# Nanobody design against a DUF1353 domain-containing protein

The target was a DUF1353 domain-containing protein.

Target sequence: MSAFTEKLIVSLEKDGKHWQLEKEFEYYTEIFGDRKYIQIPKGFTTDFASIPKIFHSFIEDRDKYNKAAVVHDYLYSSKMFDRKTSDRIFLEAMEVVGISKFKRYLFYLTVRLFGWLYWRGYV

Starting nanobody, numbered sequentially along the chain: QVQLVESGGGLVQAGGSLRLSCAASGFLSRITVTHWYRQAPGKEREWVAAIDSVFGFTHYADSVKGRFTISRDNAKNTVYLQMNSLKPEDTAVYYCNVLDDPSDDYEEEYWGQGTQVTVSS

All structures and binding effects described here were computed rather than measured.

## The three CDR loops

Trial 1 changed E to D at position 107 of the binder, a CDR3 site with no lasting target contact. Predicted binding was about unchanged. The shorter acid found no steady partner either, and the starting design remained the template, the best design so far on which each trial was built.

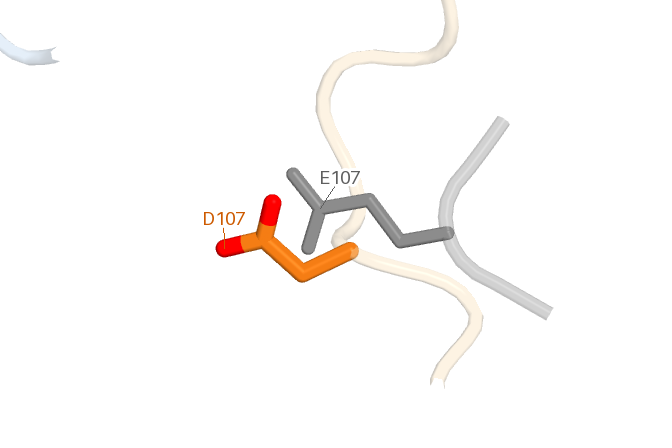
E to D at position 107, with the old side chain gray and the new one orange; target residues, blue in close-ups, were too distant to draw. These views use one predicted model apiece and draw its polar contacts as dashes; only those that persist from model to model count as bonds in the text.

Trial 2 changed D to S at position 52 in CDR2, where the aspartate lay against target L113 and F114. In this variant, modelled recognition was poorer than in the template. No reliable complex emerged, though one possibility is that the aspartate helped shape the loop.

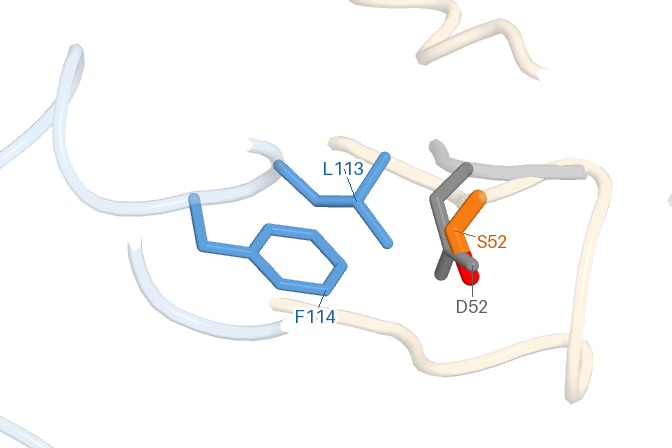
D to S at position 52, beside target L113 and F114.

Trial 3 changed H to R at position 35 in CDR1, where the histidine grazed target W116 and L117. Expected affinity went down sharply. The binder could not be placed with confidence, perhaps because a long, charged side chain fitted badly beside these hydrophobic residues.

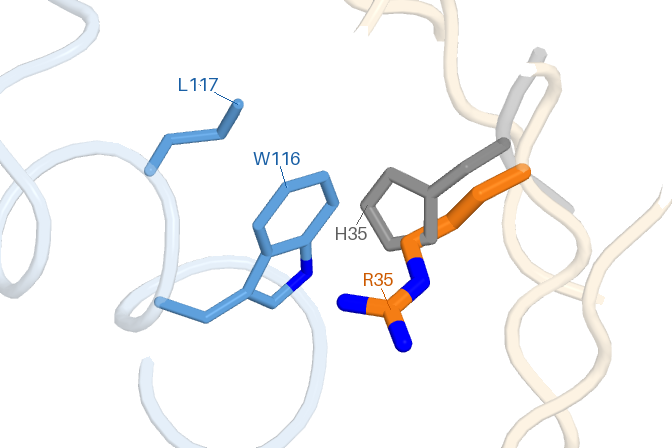
H to R at position 35, beside target W116 and L117.

Trial 4 combined V to I at position 33, A to S at position 50 and D to F at position 101, one in each CDR. Binder V33 had rested on target L113, A50 had brushed target L117, and D101 had lacked a steady partner. Predicted binding improved, and this design became the template.

Binder I33 reached target F114 as well as L113, S50 stayed marginal, and F101 settled against target R112 and L113. Framework Y37 also gained a hydrogen bond to target W116. Fuller hydrophobic coverage of the target helix probably helped, but the trial did not separate the three mutations.

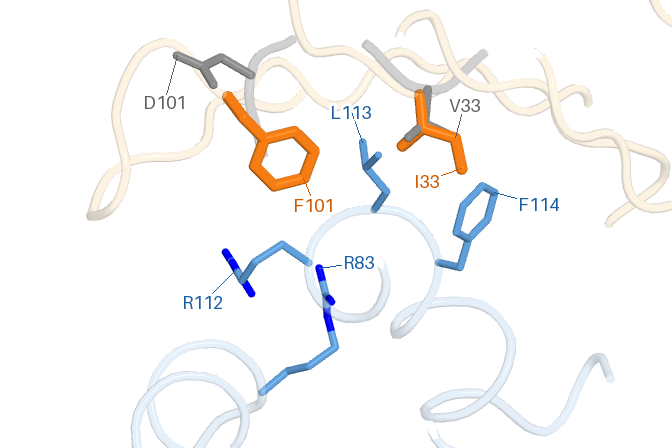
V to I at position 33 and D to F at position 101, with target R83, R112, L113 and F114.

Trial 5 changed H to S at position 35, still only lightly touching target W116 and L117. Modelled recognition was far poorer than in the template. Serine made no lasting contact. Binder D104 picked up target Y108, but binder I33, D52 and F55 lost target F114, L113 and T110, respectively. With both a longer and a shorter replacement disfavored, histidine seemed to fill this space particularly well.

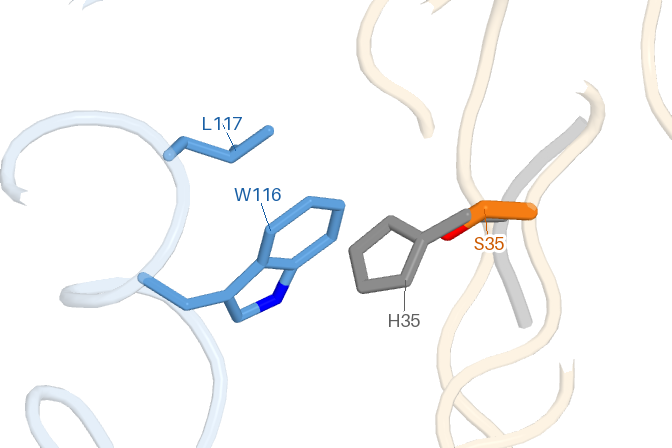
H to S at position 35, beside target W116 and L117.

## The CDR2 aromatics and surrounding loops

Trial 6 changed F to R at position 57, whose ring sat against target P52, I54, F55 and F114. Computed affinity fell steeply. No dependable binding geometry was found, and the likely cause was a charge introduced into a wholly nonpolar patch.

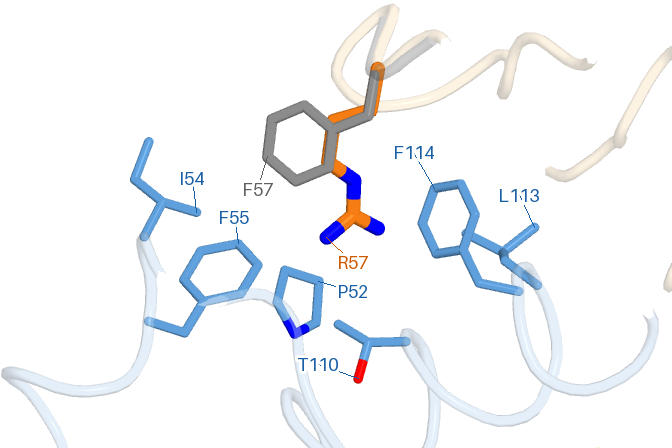
F to R at position 57, overlaid on the template's pose, with target P52, I54, F55 and F114.

Trial 7 changed T to S at position 32 in CDR1, which only skimmed target L113. Binding was predicted to improve, and the mutation joined the template. Serine touched that leucine just as lightly. Binder F55 gained target F114 and lost L106, while binder D52 lost target L113. These shifts did not clearly explain the gain, though removing a methyl group may have let the loop settle differently.

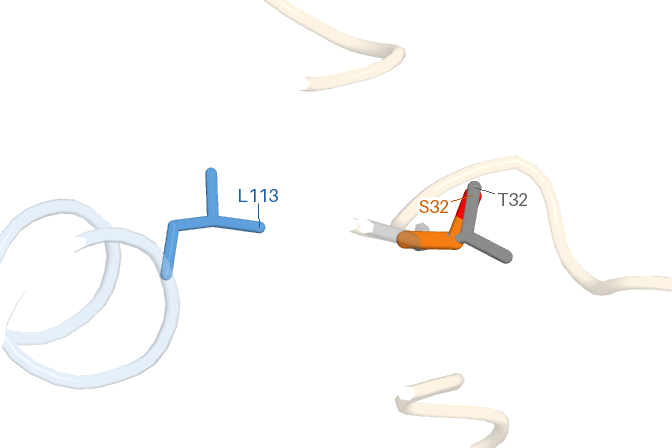
T to S at position 32, beside target L113.

Trial 8 changed F to M at position 55 in CDR2, where the ring contacted the target's own F55 along with L109, L113 and F114. Predicted recognition fell far below that of the template. The complex could not be modelled reliably. Since methionine is also hydrophobic, the site apparently needed the broad, rigid face of a ring.

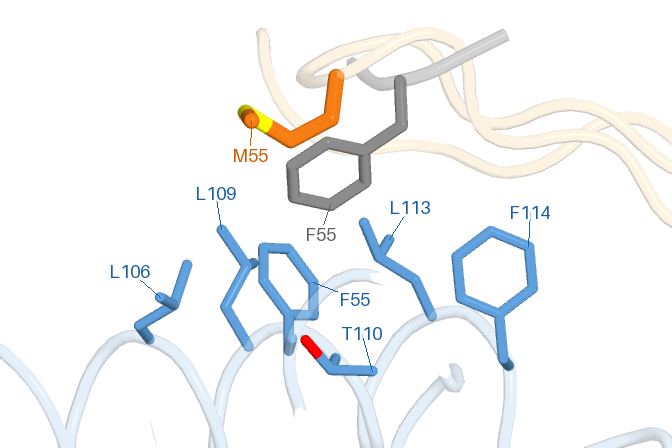
F to M at position 55, among target F55, L106, L109, T110, L113 and F114.

Trial 9 combined F to W at position 57, F to E at position 101 and D to E at position 105. Binder F57 had covered target P52, I54, F55 and F114, and F101 had lain on target R112 and L113. Binder D105 had made a salt bridge with target R88 and a backbone hydrogen bond to target K84. Under these mutations, expected affinity dropped greatly.

Binder W57 kept its patch except for target P52, E101 traded its packing for a salt bridge with target R112, and E105 merely grazed target K84. Binder I33 and F55 also lost target L113 and F114, respectively. The new salt bridge seemingly could not offset these losses, although no single mutation could be blamed.

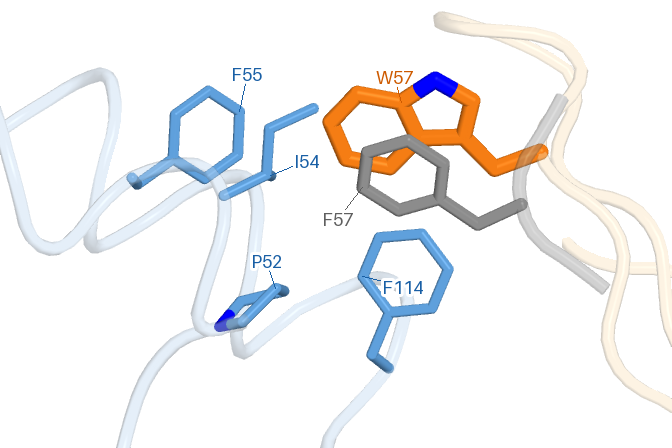
F to W at position 57, with target P52, I54, F55 and F114.

Trial 10 combined F to Y at position 57, L to S at position 99 and F to L at position 101. Binder L99 had leaned on target W116, and the two phenylalanines had the contacts just described. Modelled recognition was much poorer than in the template, with no trustworthy placement. A hydroxyl in the nonpolar patch or reduced hydrophobic bulk in CDR3 could each have contributed.

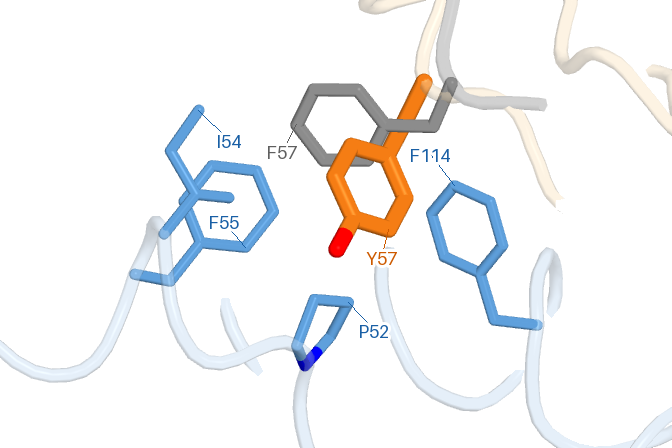
F to Y at position 57, with target P52, I54, F55 and F114.

Trial 11 changed F to G at position 57, removing the ring that spanned target P52, I54, F55 and F114. Computed affinity went down heavily. Glycine kept only a faint contact with target F114, and binder F55 exchanged target F114 for L106. Because no charge was added this time, the ring's packing itself appeared to matter.

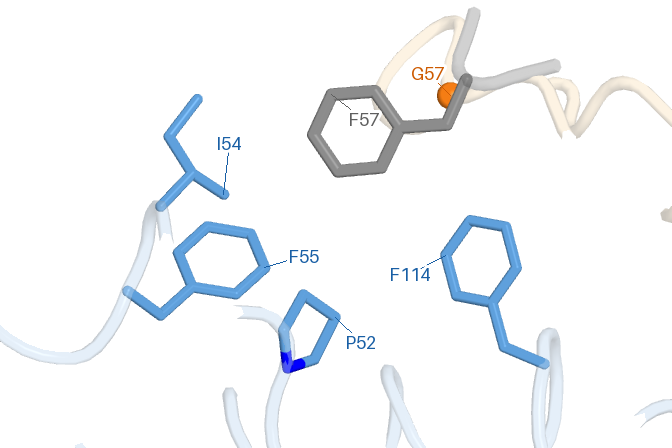
F to G at position 57, with target P52, I54, F55 and F114.

Trial 12 changed S to W at position 50 in CDR2, where serine just reached target L117. Predicted binding was greatly reduced, and the binder's placement became uncertain. Alanine and serine had both been accommodated, so there was probably no room for an indole.

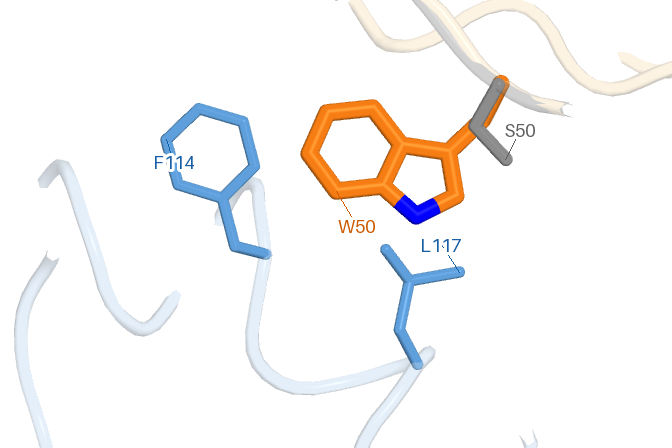
S to W at position 50, overlaid on the template's pose, with target F114 and L117.

Trial 13 combined D to A at position 52, F to E at position 55 and F to R at position 57. All three original residues had touched target F114, and the rings had covered the nonpolar surface around it. Recognition was predicted to be far poorer than in the template. No convincing complex formed, plausibly because two charges now faced that surface. The arginine alone had already caused a large loss in trial 6.

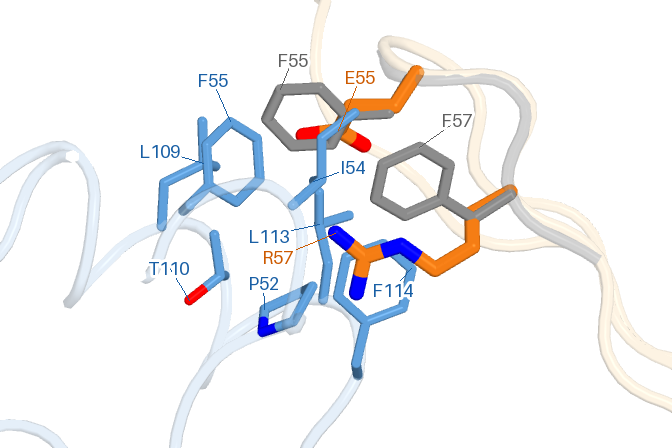
F to R at position 57 and F to E at position 55, overlaid on the template's pose, with target I54, F55, L109, L113 and F114.

Trial 14 changed F to D at position 55, the ring lying on target F55, L109, L113 and F114. Expected affinity fell sharply, again without a reliable structure. A short acid would supply little packing and be costly to bury, consistent with the preference for a ring suggested by methionine.

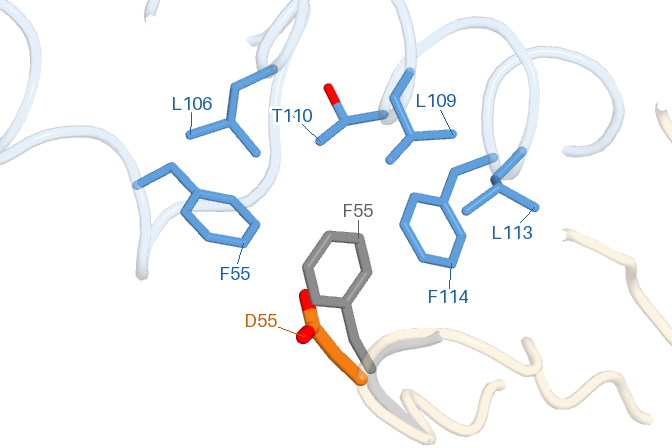
F to D at position 55, overlaid on the template's pose, with target F55, L109, L113 and F114.

## The CDR1 edge and CDR3

Trial 15 changed S to N at position 32, at the fringe of target L113. Predicted binding was essentially unchanged, so the template kept serine. Asparagine made the same glancing contact. Unlike threonine, neither residue branches at the beta carbon, which may have suited the loop.

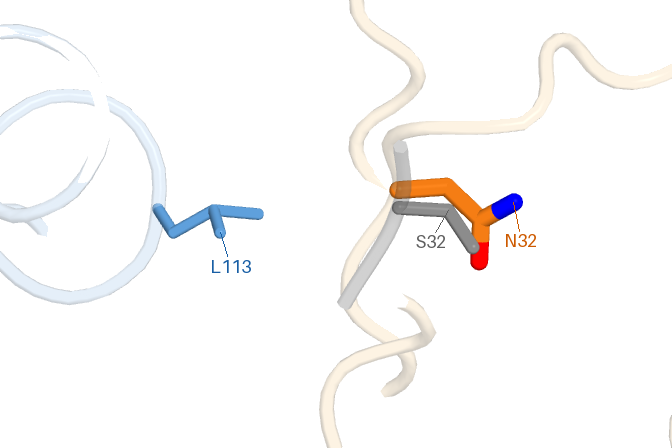
S to N at position 32, beside target L113.

Trial 16 changed E to Y at position 107. Though unengaged in the starting design, this glutamate now formed salt bridges with target R83 and R112. Modelled recognition was far poorer than in the template. The variant had no well-defined binding mode, probably because neutral tyrosine could not balance the two arginines.

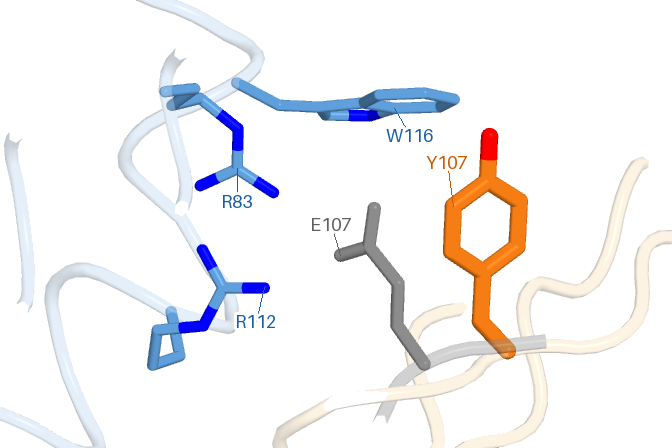
E to Y at position 107, with target R83, R112 and W116.

Trial 17 changed F to N at position 101, whose ring rested on target R112 and L113. Computed affinity went down steeply. Asparagine held no steady contact, binder I31 lost target L109 and L113, and binder L99 lost target W116. Binder P102 regained a backbone hydrogen bond to target R112 seen in the starting design. The ring thus appeared both to pack directly and to support nearby contacts.

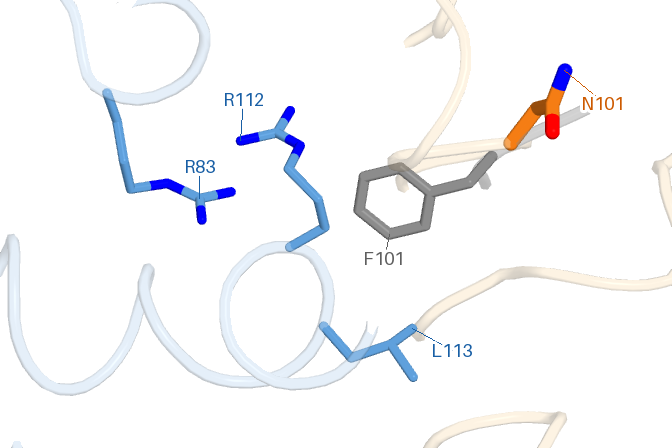
F to N at position 101, with target R83, R112 and L113.

Trial 18 changed D to M at position 104, where the aspartate formed a salt bridge with target R88. Predicted binding improved, and the mutation was carried forward. Methionine lay against target Y105, Y108 and L109 and made a backbone hydrogen bond to target R112. Binder D105 swapped its backbone bond to target K84 for a hydrogen bond to Y108, while binder D52 and H59 gained target L113 and V123, respectively. Covering more of the helix's nonpolar face likely outweighed the lost salt bridge.

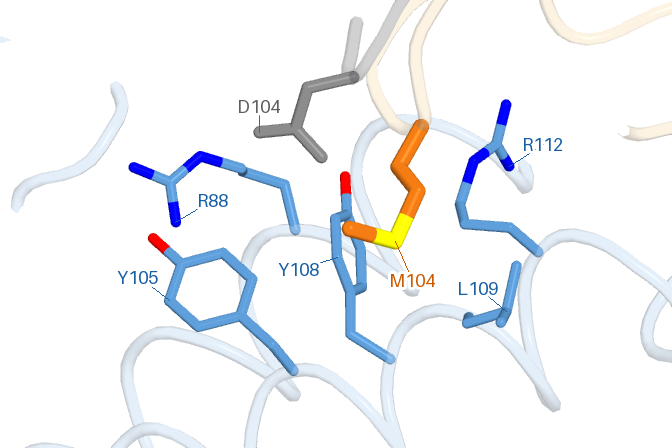
D to M at position 104, with target R88, Y105, Y108, L109 and R112.

## The whole interface

The best design came from trial 18 and carried S32, I33, S50, F101 and M104 as its mutated residues. Its predicted binding was far better than that of the starting nanobody, and its interface was modelled with confidence.

Final sequence: QVQLVESGGGLVQAGGSLRLSCAASGFLSRISITHWYRQAPGKEREWVASIDSVFGFTHYADSVKGRFTISRDNAKNTVYLQMNSLKPEDTAVYYCNVLDFPSMDYEEEYWGQGTQVTVSS

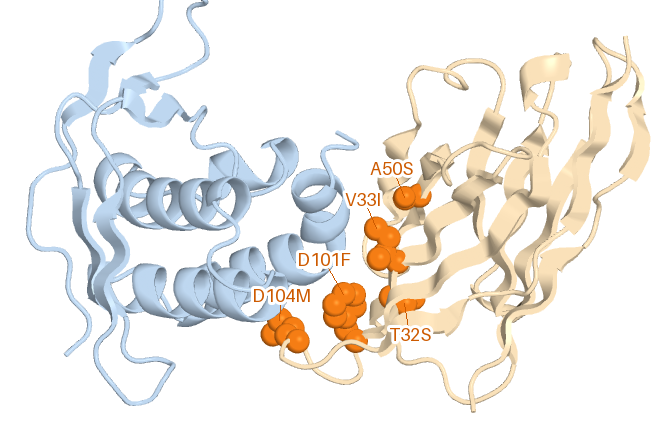
The final complex, with the target pale blue, the binder pale orange and side chains that differ from the start as orange spheres.

The predictions favored broad hydrophobic coverage of the target's helical surface from Y105 to L117, together with neighboring I54 and F55. On the binder, this meant phenylalanines at positions 55, 57 and 101 and a nonpolar side chain such as methionine at 104, accompanied by I33 and L99. An acid at 107 paired with target R83 and R112. Framework Y37 and W47, never varied, extended the interface to target Y122 and V123.

Around this core, the predictions favored histidine at binder position 35, aspartate at 52, a small residue at 50, and serine or asparagine at 32. They argued against replacing the three rings with charged, polar or smaller side chains, putting bulk at 50, or removing the charge at 107. Light contact did not mean a position was free to change, as 35 and 50 both showed.